Antibody Fv variants against Eubacteriales pyridoxamine 5'-phosphate oxidase

The starting design is an antibody Fv modelled on a loop of pyridoxamine 5'-phosphate oxidase from Eubacteriales. All structures and binding effects here are computed, and only experiments could confirm them.

Target: MDKIIEFLEKNNIGILATSENDKPHGRPHHIHLIKDGKFYFTTANTKKAFAQLKGNPYVEFIVTTSDFVTVRLSGKIEFAKDLAEKQLVIDNAPLVAKGYKTADNPIFEVFYLQHGEAIYSNILSGKPDEVFSF

Starting design: VH: EVQLVQSGAEVKKPGASVKVSCKASGYTFTNYVIHWVRQAPGQGLEWIGGINPELGLAIYRRKFQGRVTMTADTSTSTVYMELSSLRSEDTAVYYCARVVDGVFDYWGQGTLVTVSS VL: DVQVTQSPSSLSASVGDRVTITCRSSQSLIGVSGEDELSWYLHKPGKAPQLLIYEASKRASGVPDRFSGSGSGTDFTLTISSLQPEDFATYYCMQSVETPYTFGQGTKVEIK

A model of the two together, with the target as the first chain:
Amino acid sequence: MDKIIEFLEKNNIGILATSENDKPHGRPHHIHLIKDGKFYFTTANTKKAFAQLKGNPYVEFIVTTSDFVTVRLSGKIEFAKDLAEKQLVIDNAPLVAKGYKTADNPIFEVFYLQHGEAIYSNILSGKPDEVFSF
Amino acid sequence: EVQLVQSGAEVKKPGASVKVSCKASGYTFTNYVIHWVRQAPGQGLEWIGGINPELGLAIYRRKFQGRVTMTADTSTSTVYMELSSLRSEDTAVYYCARVVDGVFDYWGQGTLVTVSS
Amino acid sequence: DVQVTQSPSSLSASVGDRVTITCRSSQSLIGVSGEDELSWYLHKPGKAPQLLIYEASKRASGVPDRFSGSGSGTDFTLTISSLQPEDFATYYCMQSVETPYTFGQGTKVEIK
């Protein structure tokens, strides 16, 4: 898992896959912070993605580099409920802070993956995919 | 018996292009990645890039980006490397190699490309 | 880019001698599954390179057991326990932990 975390710290922009009524949805998204075993994301509770996450909390976050190295991070998300955890993300993500201003903004939501599966693949290495549980 | 058989030696002028072929046999072509490595006279081995024949996706070392193209023809089990805008420093023996577990287990015999005015 | 540096650049030895070549990397070569992504190749003039060692210490198929690899992380060694006449060649280490794959500058082994 240390190499997966290192990769995602260097490559924190990817596609977040969600589902709605057995149909997949995807959009660009960011990991804003990796801390204490949690991969943190943000959203506004006015977006379709928020409703999808509430309806089905199972997601996959996919990052692929220009070298065709890919990490897929999957699992069940949880929403941060306390203000201190939301503030932690604000303090570590300047663009999030610019957009929402304060951690208690009523549309601001923080969610994270803490448990799941990570898959590392490199299609030019001649190696099989590597699977990690976390 | 795995074999990689490359096309014959080439002599080119500066500014021209060269296309080297590498025909694979003895294994399932689309299951393995092929990379290219060269050696200029008096120099060590230099990695150029590689191609995944199943997906047709390639990656190139930055110094060759924009001058090299790698392609695969699954109907003939052949990969190609084309290097354009040739310079005298591109004079080298060019090798294709099959990749397993991040290493080159089988190599072609090499193709000498000479660039001279 | 990951750089690998070999030592020595060349050496002369007699048949039967023990030969040691080192390879040092600018960063750790340990991959995501914990194996060292370091390989050794033998290259004779007019011939294709030949894989000797992969994952730092594993012998490729058909490679005589006088060839061995050791080391981990950043420091690696190729050993030829009893040099044979056919072993005169240039030896290269290569890292494959990340692209671009990079070779050491080579070690030429000459038989006295």

Numbering is sequential along each chain, without an antibody scheme. VH holds the target loop from Ile123 to Gly126. VH Val33, Leu55, Leu57 and Ile59 cover the hydrophobic patch of target Phe68, Ile123 and Leu124, while VH His35, Asn52, Asp101 and Gly102 hydrogen-bond to the loop's backbone.

VL Val32 lies against target Lys3, Tyr120 and Phe132. VL Glu37 forms a salt bridge with target Lys127, and hydrogen bonds link the VL Ile30 backbone to target Lys3, VL Ser33 to target Glu130, and VL Thr99 to target Asp67. This design is the first baseline, the running best against which each variant is compared.

1. VH H35V + VH G50F + VL G31Q is predicted to weaken binding greatly, and the baseline stays. The variant cannot be placed reliably, so only the old contacts offer clues. Valine cannot replace the hydrogen bond from VH His35 to the backbone of target Leu124. The two glycines, which grazed target Leu124 and Lys3 respectively, may also leave little room for large side chains. No substitution can be singled out.

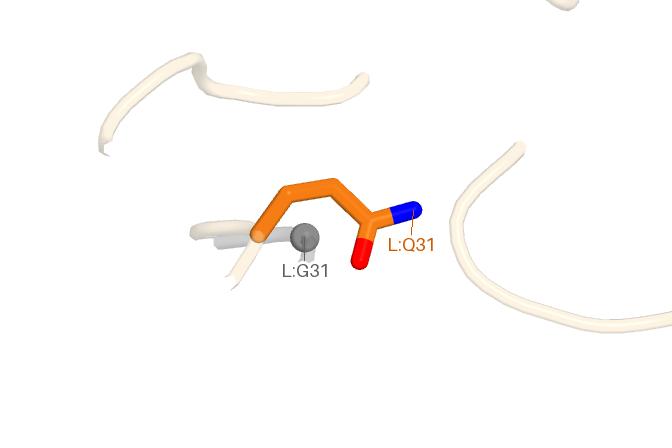
VL G31Q with the old binder laid onto the new pose, old side chain gray and new orange; target residues, blue in close-ups, are too distant to appear here. These views use one predicted model apiece and draw its polar contacts as dashes; the description keeps to bonds found in a majority of the models.

2. VH L57Y + VH D101G + VL Y101L ranks level with the baseline and is not kept. VH Tyr57 covers target Phe68 and Ile123 as leucine did. VH Gly101 retains the bond to target Gly126, which needs only main-chain atoms. VL Leu101 gives up the tyrosine's faint contact with target Leu124 and Ser125.

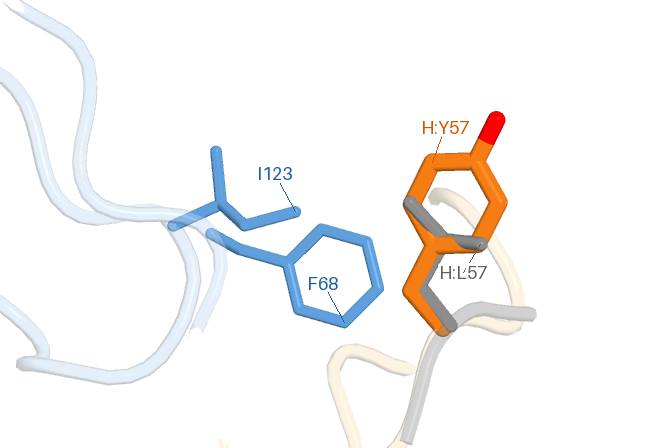
VH L57Y beside target Phe68 and Ile123.

3. VH L57I + VL G31S + VL E37Y is expected to hurt binding and is set aside. No dependable binding mode emerges. Tyrosine lacks the charge that paired VL Glu37 with target Lys127, a plausible cost. However, altered branching at VH 57, next to target Phe68 and Ile123, or a new side chain at VL 31, near target Lys3, could also contribute.

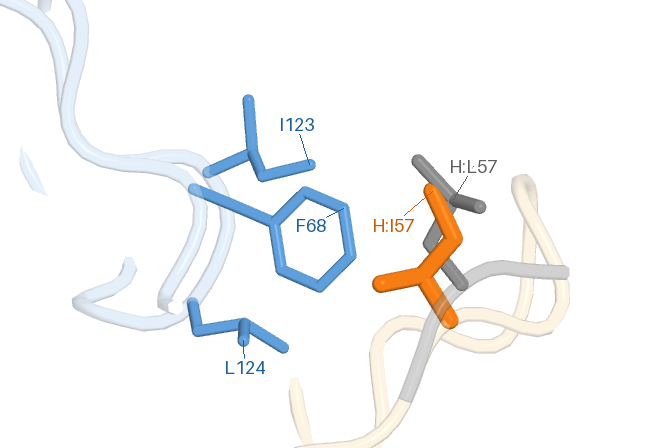
VH L57I with target Phe68, Ile123 and Leu124.

4. VH I51R alone is predicted to destabilize the complex severely, so isoleucine stays. VH Ile51 only skims target Leu124, and the variant's placement is uncertain, so the contacts do not explain the loss. This position usually faces into the antibody domain, where a long, charged side chain might distort CDR-H2.

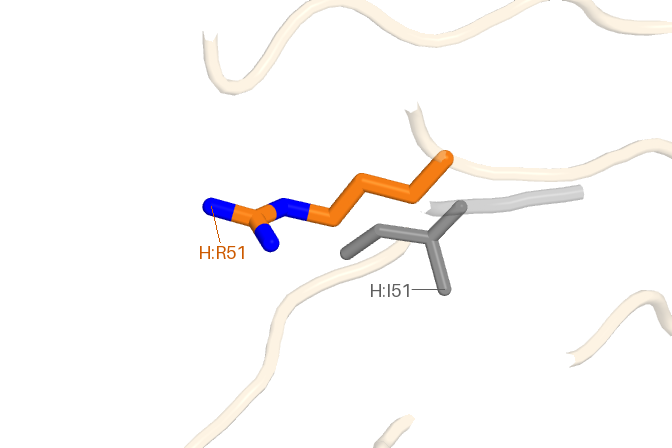
VH I51R with the old binder superimposed on the new pose and no target residue within drawing range.

5. For VH A58V the predicted effect is neutral, and the baseline is unchanged. Valine, like alanine, makes only marginal contact with target Phe68 and Leu124, so the added bulk finds nothing new to cover. Nearby, VH Leu55 loses its contact with target Ile123.

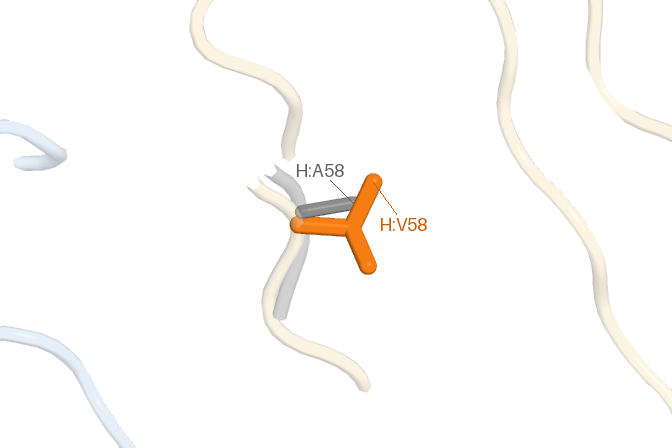
VH A58V, with no target residue near enough to show.

6. VL V32I leaves predicted binding about the same and is not adopted. Isoleucine keeps the contacts with target Lys3, Tyr120 and Phe132 and also reaches target Ile4. The site seems to have space for an extra carbon without rewarding it.

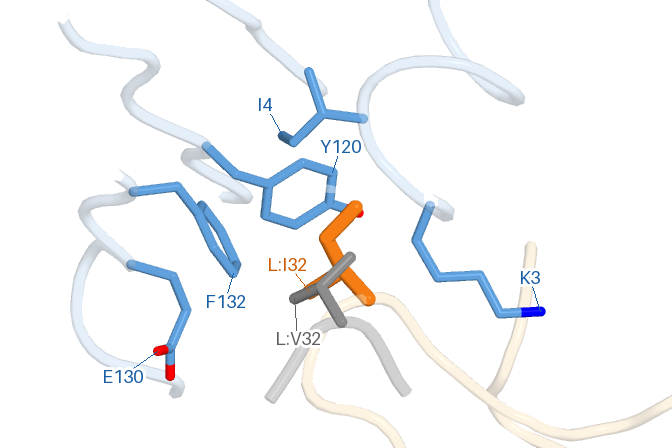
VL V32I among target Lys3, Ile4, Tyr120, Glu130 and Phe132.

7. VL S33K is predicted to strengthen binding and becomes the baseline. Serine offered target Glu130 a hydrogen bond, whereas lysine lies against that glutamate and forms a salt bridge with it. The gain probably reflects both the complementary charge and the longer side chain's contact surface.

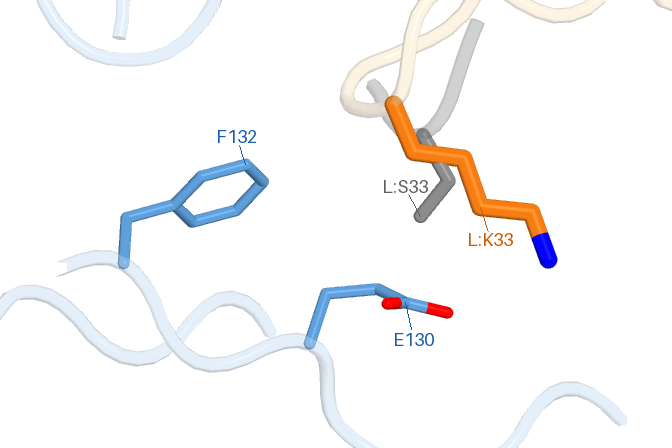
VL S33K next to target Glu130 and Phe132.

8. VH G102S ranks higher and is carried forward alongside VL Lys33. The main-chain hydrogen bond with target Ser125 persists, and the new hydroxyl also bonds to that residue's backbone. A small polar side chain appears able to engage the loop without crowding it.

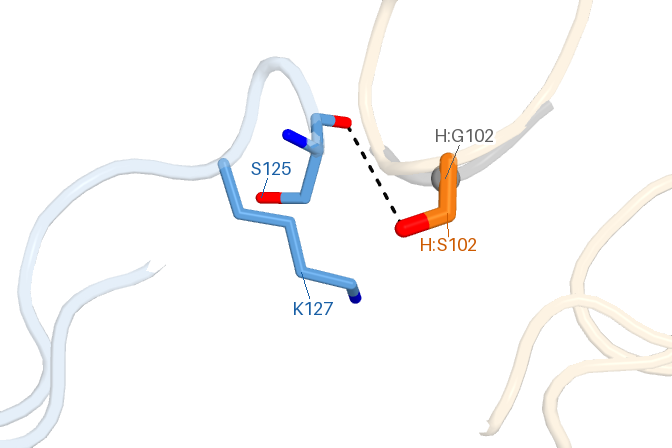
VH G102S with target Ser125 and Lys127.

9. The predicted effect of VH L55N + VH D101E + VH S102R is strongly negative, and the baseline holds. In the baseline, VH Leu55 covers target Ile123, while VH Asp101 and Ser102 bond to target Gly126 and Ser125. The variant has no trustworthy pose for comparison. Arginine may be too large so close to the loop, and asparagine removes hydrophobic surface, but the three effects cannot be separated.

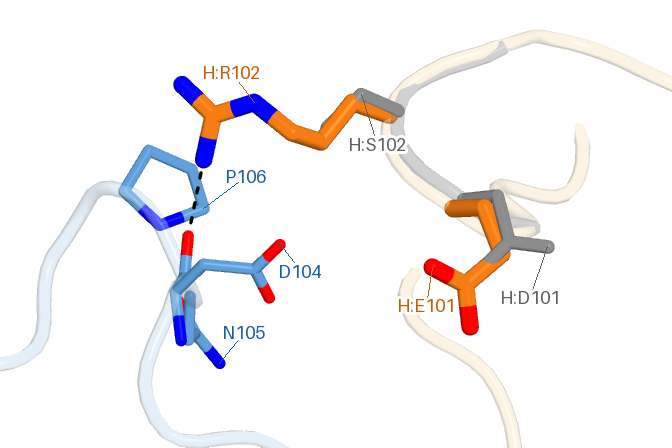
VH S102R and VH D101E with target Asp104, Asn105 and Pro106, the old binder overlaid on the new pose.

10. VL V97D is expected neither to help nor to hurt, so the baseline stands. Valine had no lasting target contact, while aspartate forms a salt bridge with target Lys3. Meanwhile, the VH Ser102 side chain loses its bond to target Ser125, and the two changes may offset each other.

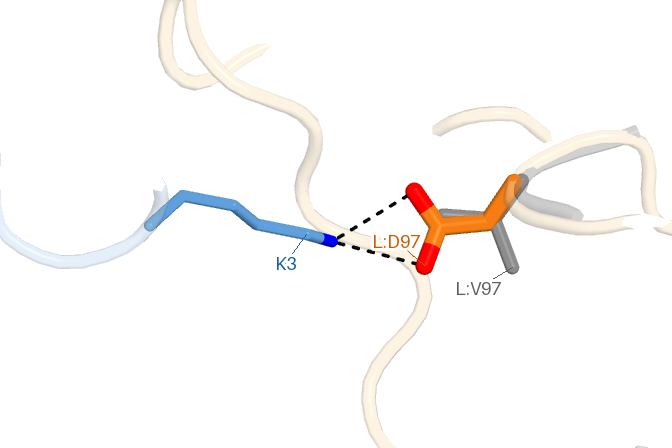
VL V97D beside target Lys3.

11. VH D101N ranks about even with the baseline and does not replace it. The main-chain bond to target Gly126 survives removal of the charge. As with glycine in variant 2, this contact seems not to need an acidic side chain.

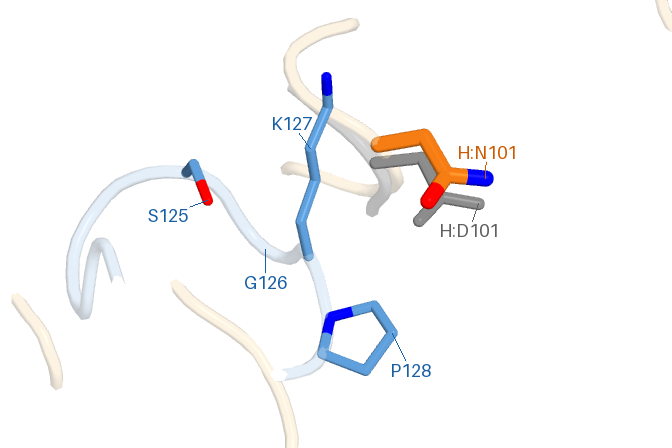
VH D101N along target Ser125, Gly126, Lys127 and Pro128.

12. VH V33P + VH D101N + VL V97D is predicted to stabilize the complex, and all three substitutions enter the baseline. VH Pro33 keeps valine's contact with target Leu124 and extends to target Gly126. VH Asn101 retains its main-chain bond, and VL Asp97 pairs with target Lys3. VH His35, Asn52 and Val99 now rest against target Leu124, Ile123 and Ser125, respectively, although the VH Ser102 side-chain bond and the VL Lys33 salt bridge are lost. A closer fit around the loop may outweigh those losses. The other two substitutions were each neutral alone, which points toward proline, but it is never tested alone and may depend on them.

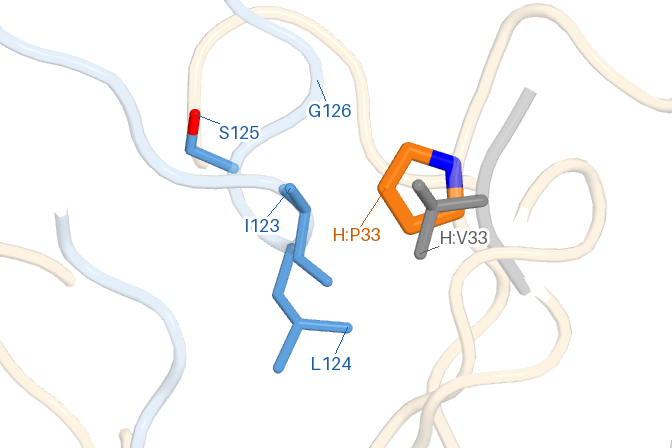
VH V33P with target Ile123, Leu124, Ser125 and Gly126.

13. VH F104Y has no clear predicted effect and is not retained. Neither ring makes a persistent contact with the target, so the added hydroxyl has no evident partner there.

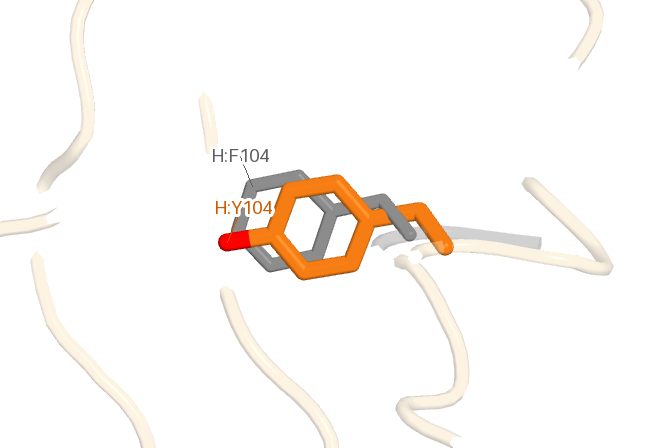
VH F104Y, with no target residue close enough to draw.

14. With VL Y101W, predicted binding is essentially unchanged, and tyrosine stays. Both residues merely brush target Leu124 and Ser125, so the larger ring gains no real grip on the loop.

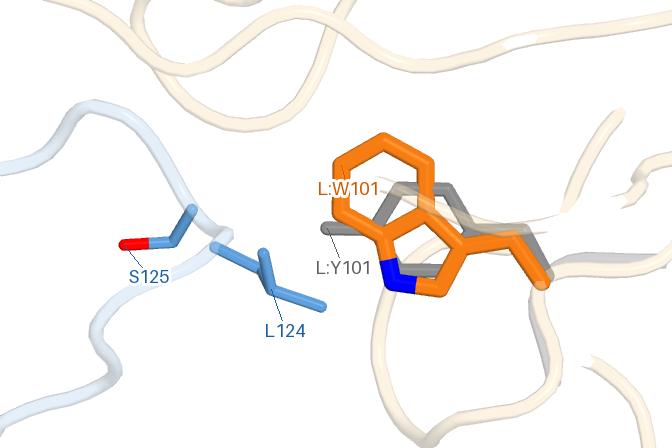
VL Y101W near target Leu124 and Ser125.

15. VL E37D ranks alongside the baseline, which keeps glutamate. The shorter aspartate still forms the salt bridge with target Lys127, suggesting that the flexible lysine can meet an acid of either length.

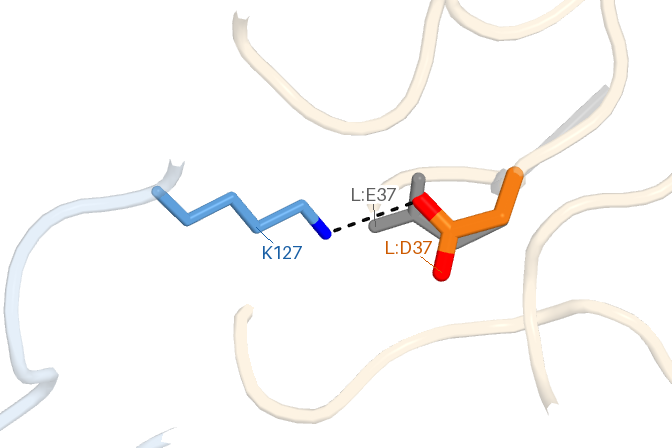
VL E37D with target Lys127.

16. VH Y32T is expected to make little difference and is left out. Threonine loses the tyrosine's glancing contact with target Gly126, which apparently contributes little.

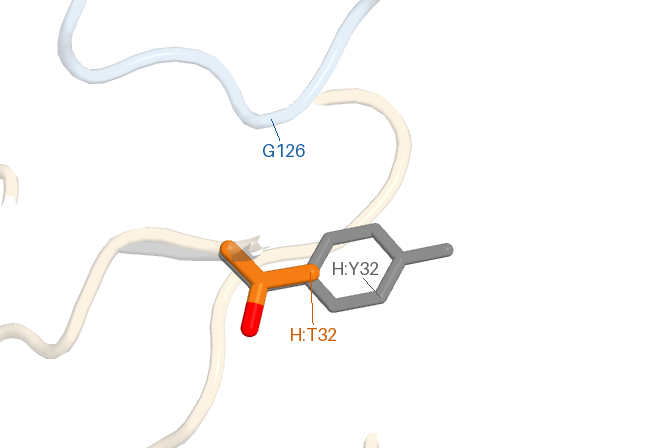
VH Y32T and target Gly126.

The best design overall is variant 12, carrying VH V33P + VH D101N + VH G102S + VL S33K + VL V97D. It ranks far higher than the starting design, and its interface is predicted with moderate confidence.

Final design: VH: EVQLVQSGAEVKKPGASVKVSCKASGYTFTNYPIHWVRQAPGQGLEWIGGINPELGLAIYRRKFQGRVTMTADTSTSTVYMELSSLRSEDTAVYYCARVVNSVFDYWGQGTLVTVSS VL: DVQVTQSPSSLSASVGDRVTITCRSSQSLIGVKGEDELSWYLHKPGKAPQLLIYEASKRASGVPDRFSGSGSGTDFTLTISSLQPEDFATYYCMQSDETPYTFGQGTKVEIK

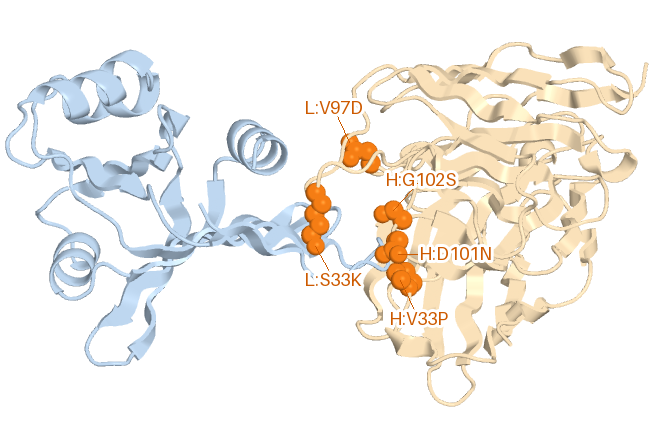
The final complex, with the target pale blue, the binder pale orange and side chains that differ from the start as orange spheres.

The predictions favor a binder that fits closely around the target's Ile123 to Gly126 loop. Nonpolar side chains at VH 33, 55, 57 and 59 cover target Phe68, Ile123 and Leu124, with proline at VH 33 in the best combination. VH His35 and Asn52 supply hydrogen bonds to the loop's backbone, as does the main chain at VH 101 and 102. VH 101 accepts aspartate or asparagine, while VH 102 does better with serine than glycine.

Around the loop, the models favor mostly complementary polar residues: either acid at VL 37 for target Lys127, and lysine at VL 33, which in the final model lies against target Glu130 and Phe132 without its salt bridge. VL Asp97 pairs with target Lys3, though it brings no predicted gain alone, and VL Thr99 bonds to target Asp67. VL Glu35 also pairs with target Lys127 but sits near the like charge of target Glu130. Valine or isoleucine at VL 32 suits the aromatic surface of target Tyr120 and Phe132.

The predictions argue against arginine at VH 51. Less certainly, because these changes came in groups, they also disfavor bulky residues at VH 50 or 102 and the loss of VH His35, VH Leu55, VL Gly31 or the acid at VL 37. The substitutions tried at peripheral positions VH 32, 58 and 104 and VL 101 offer no expected benefit.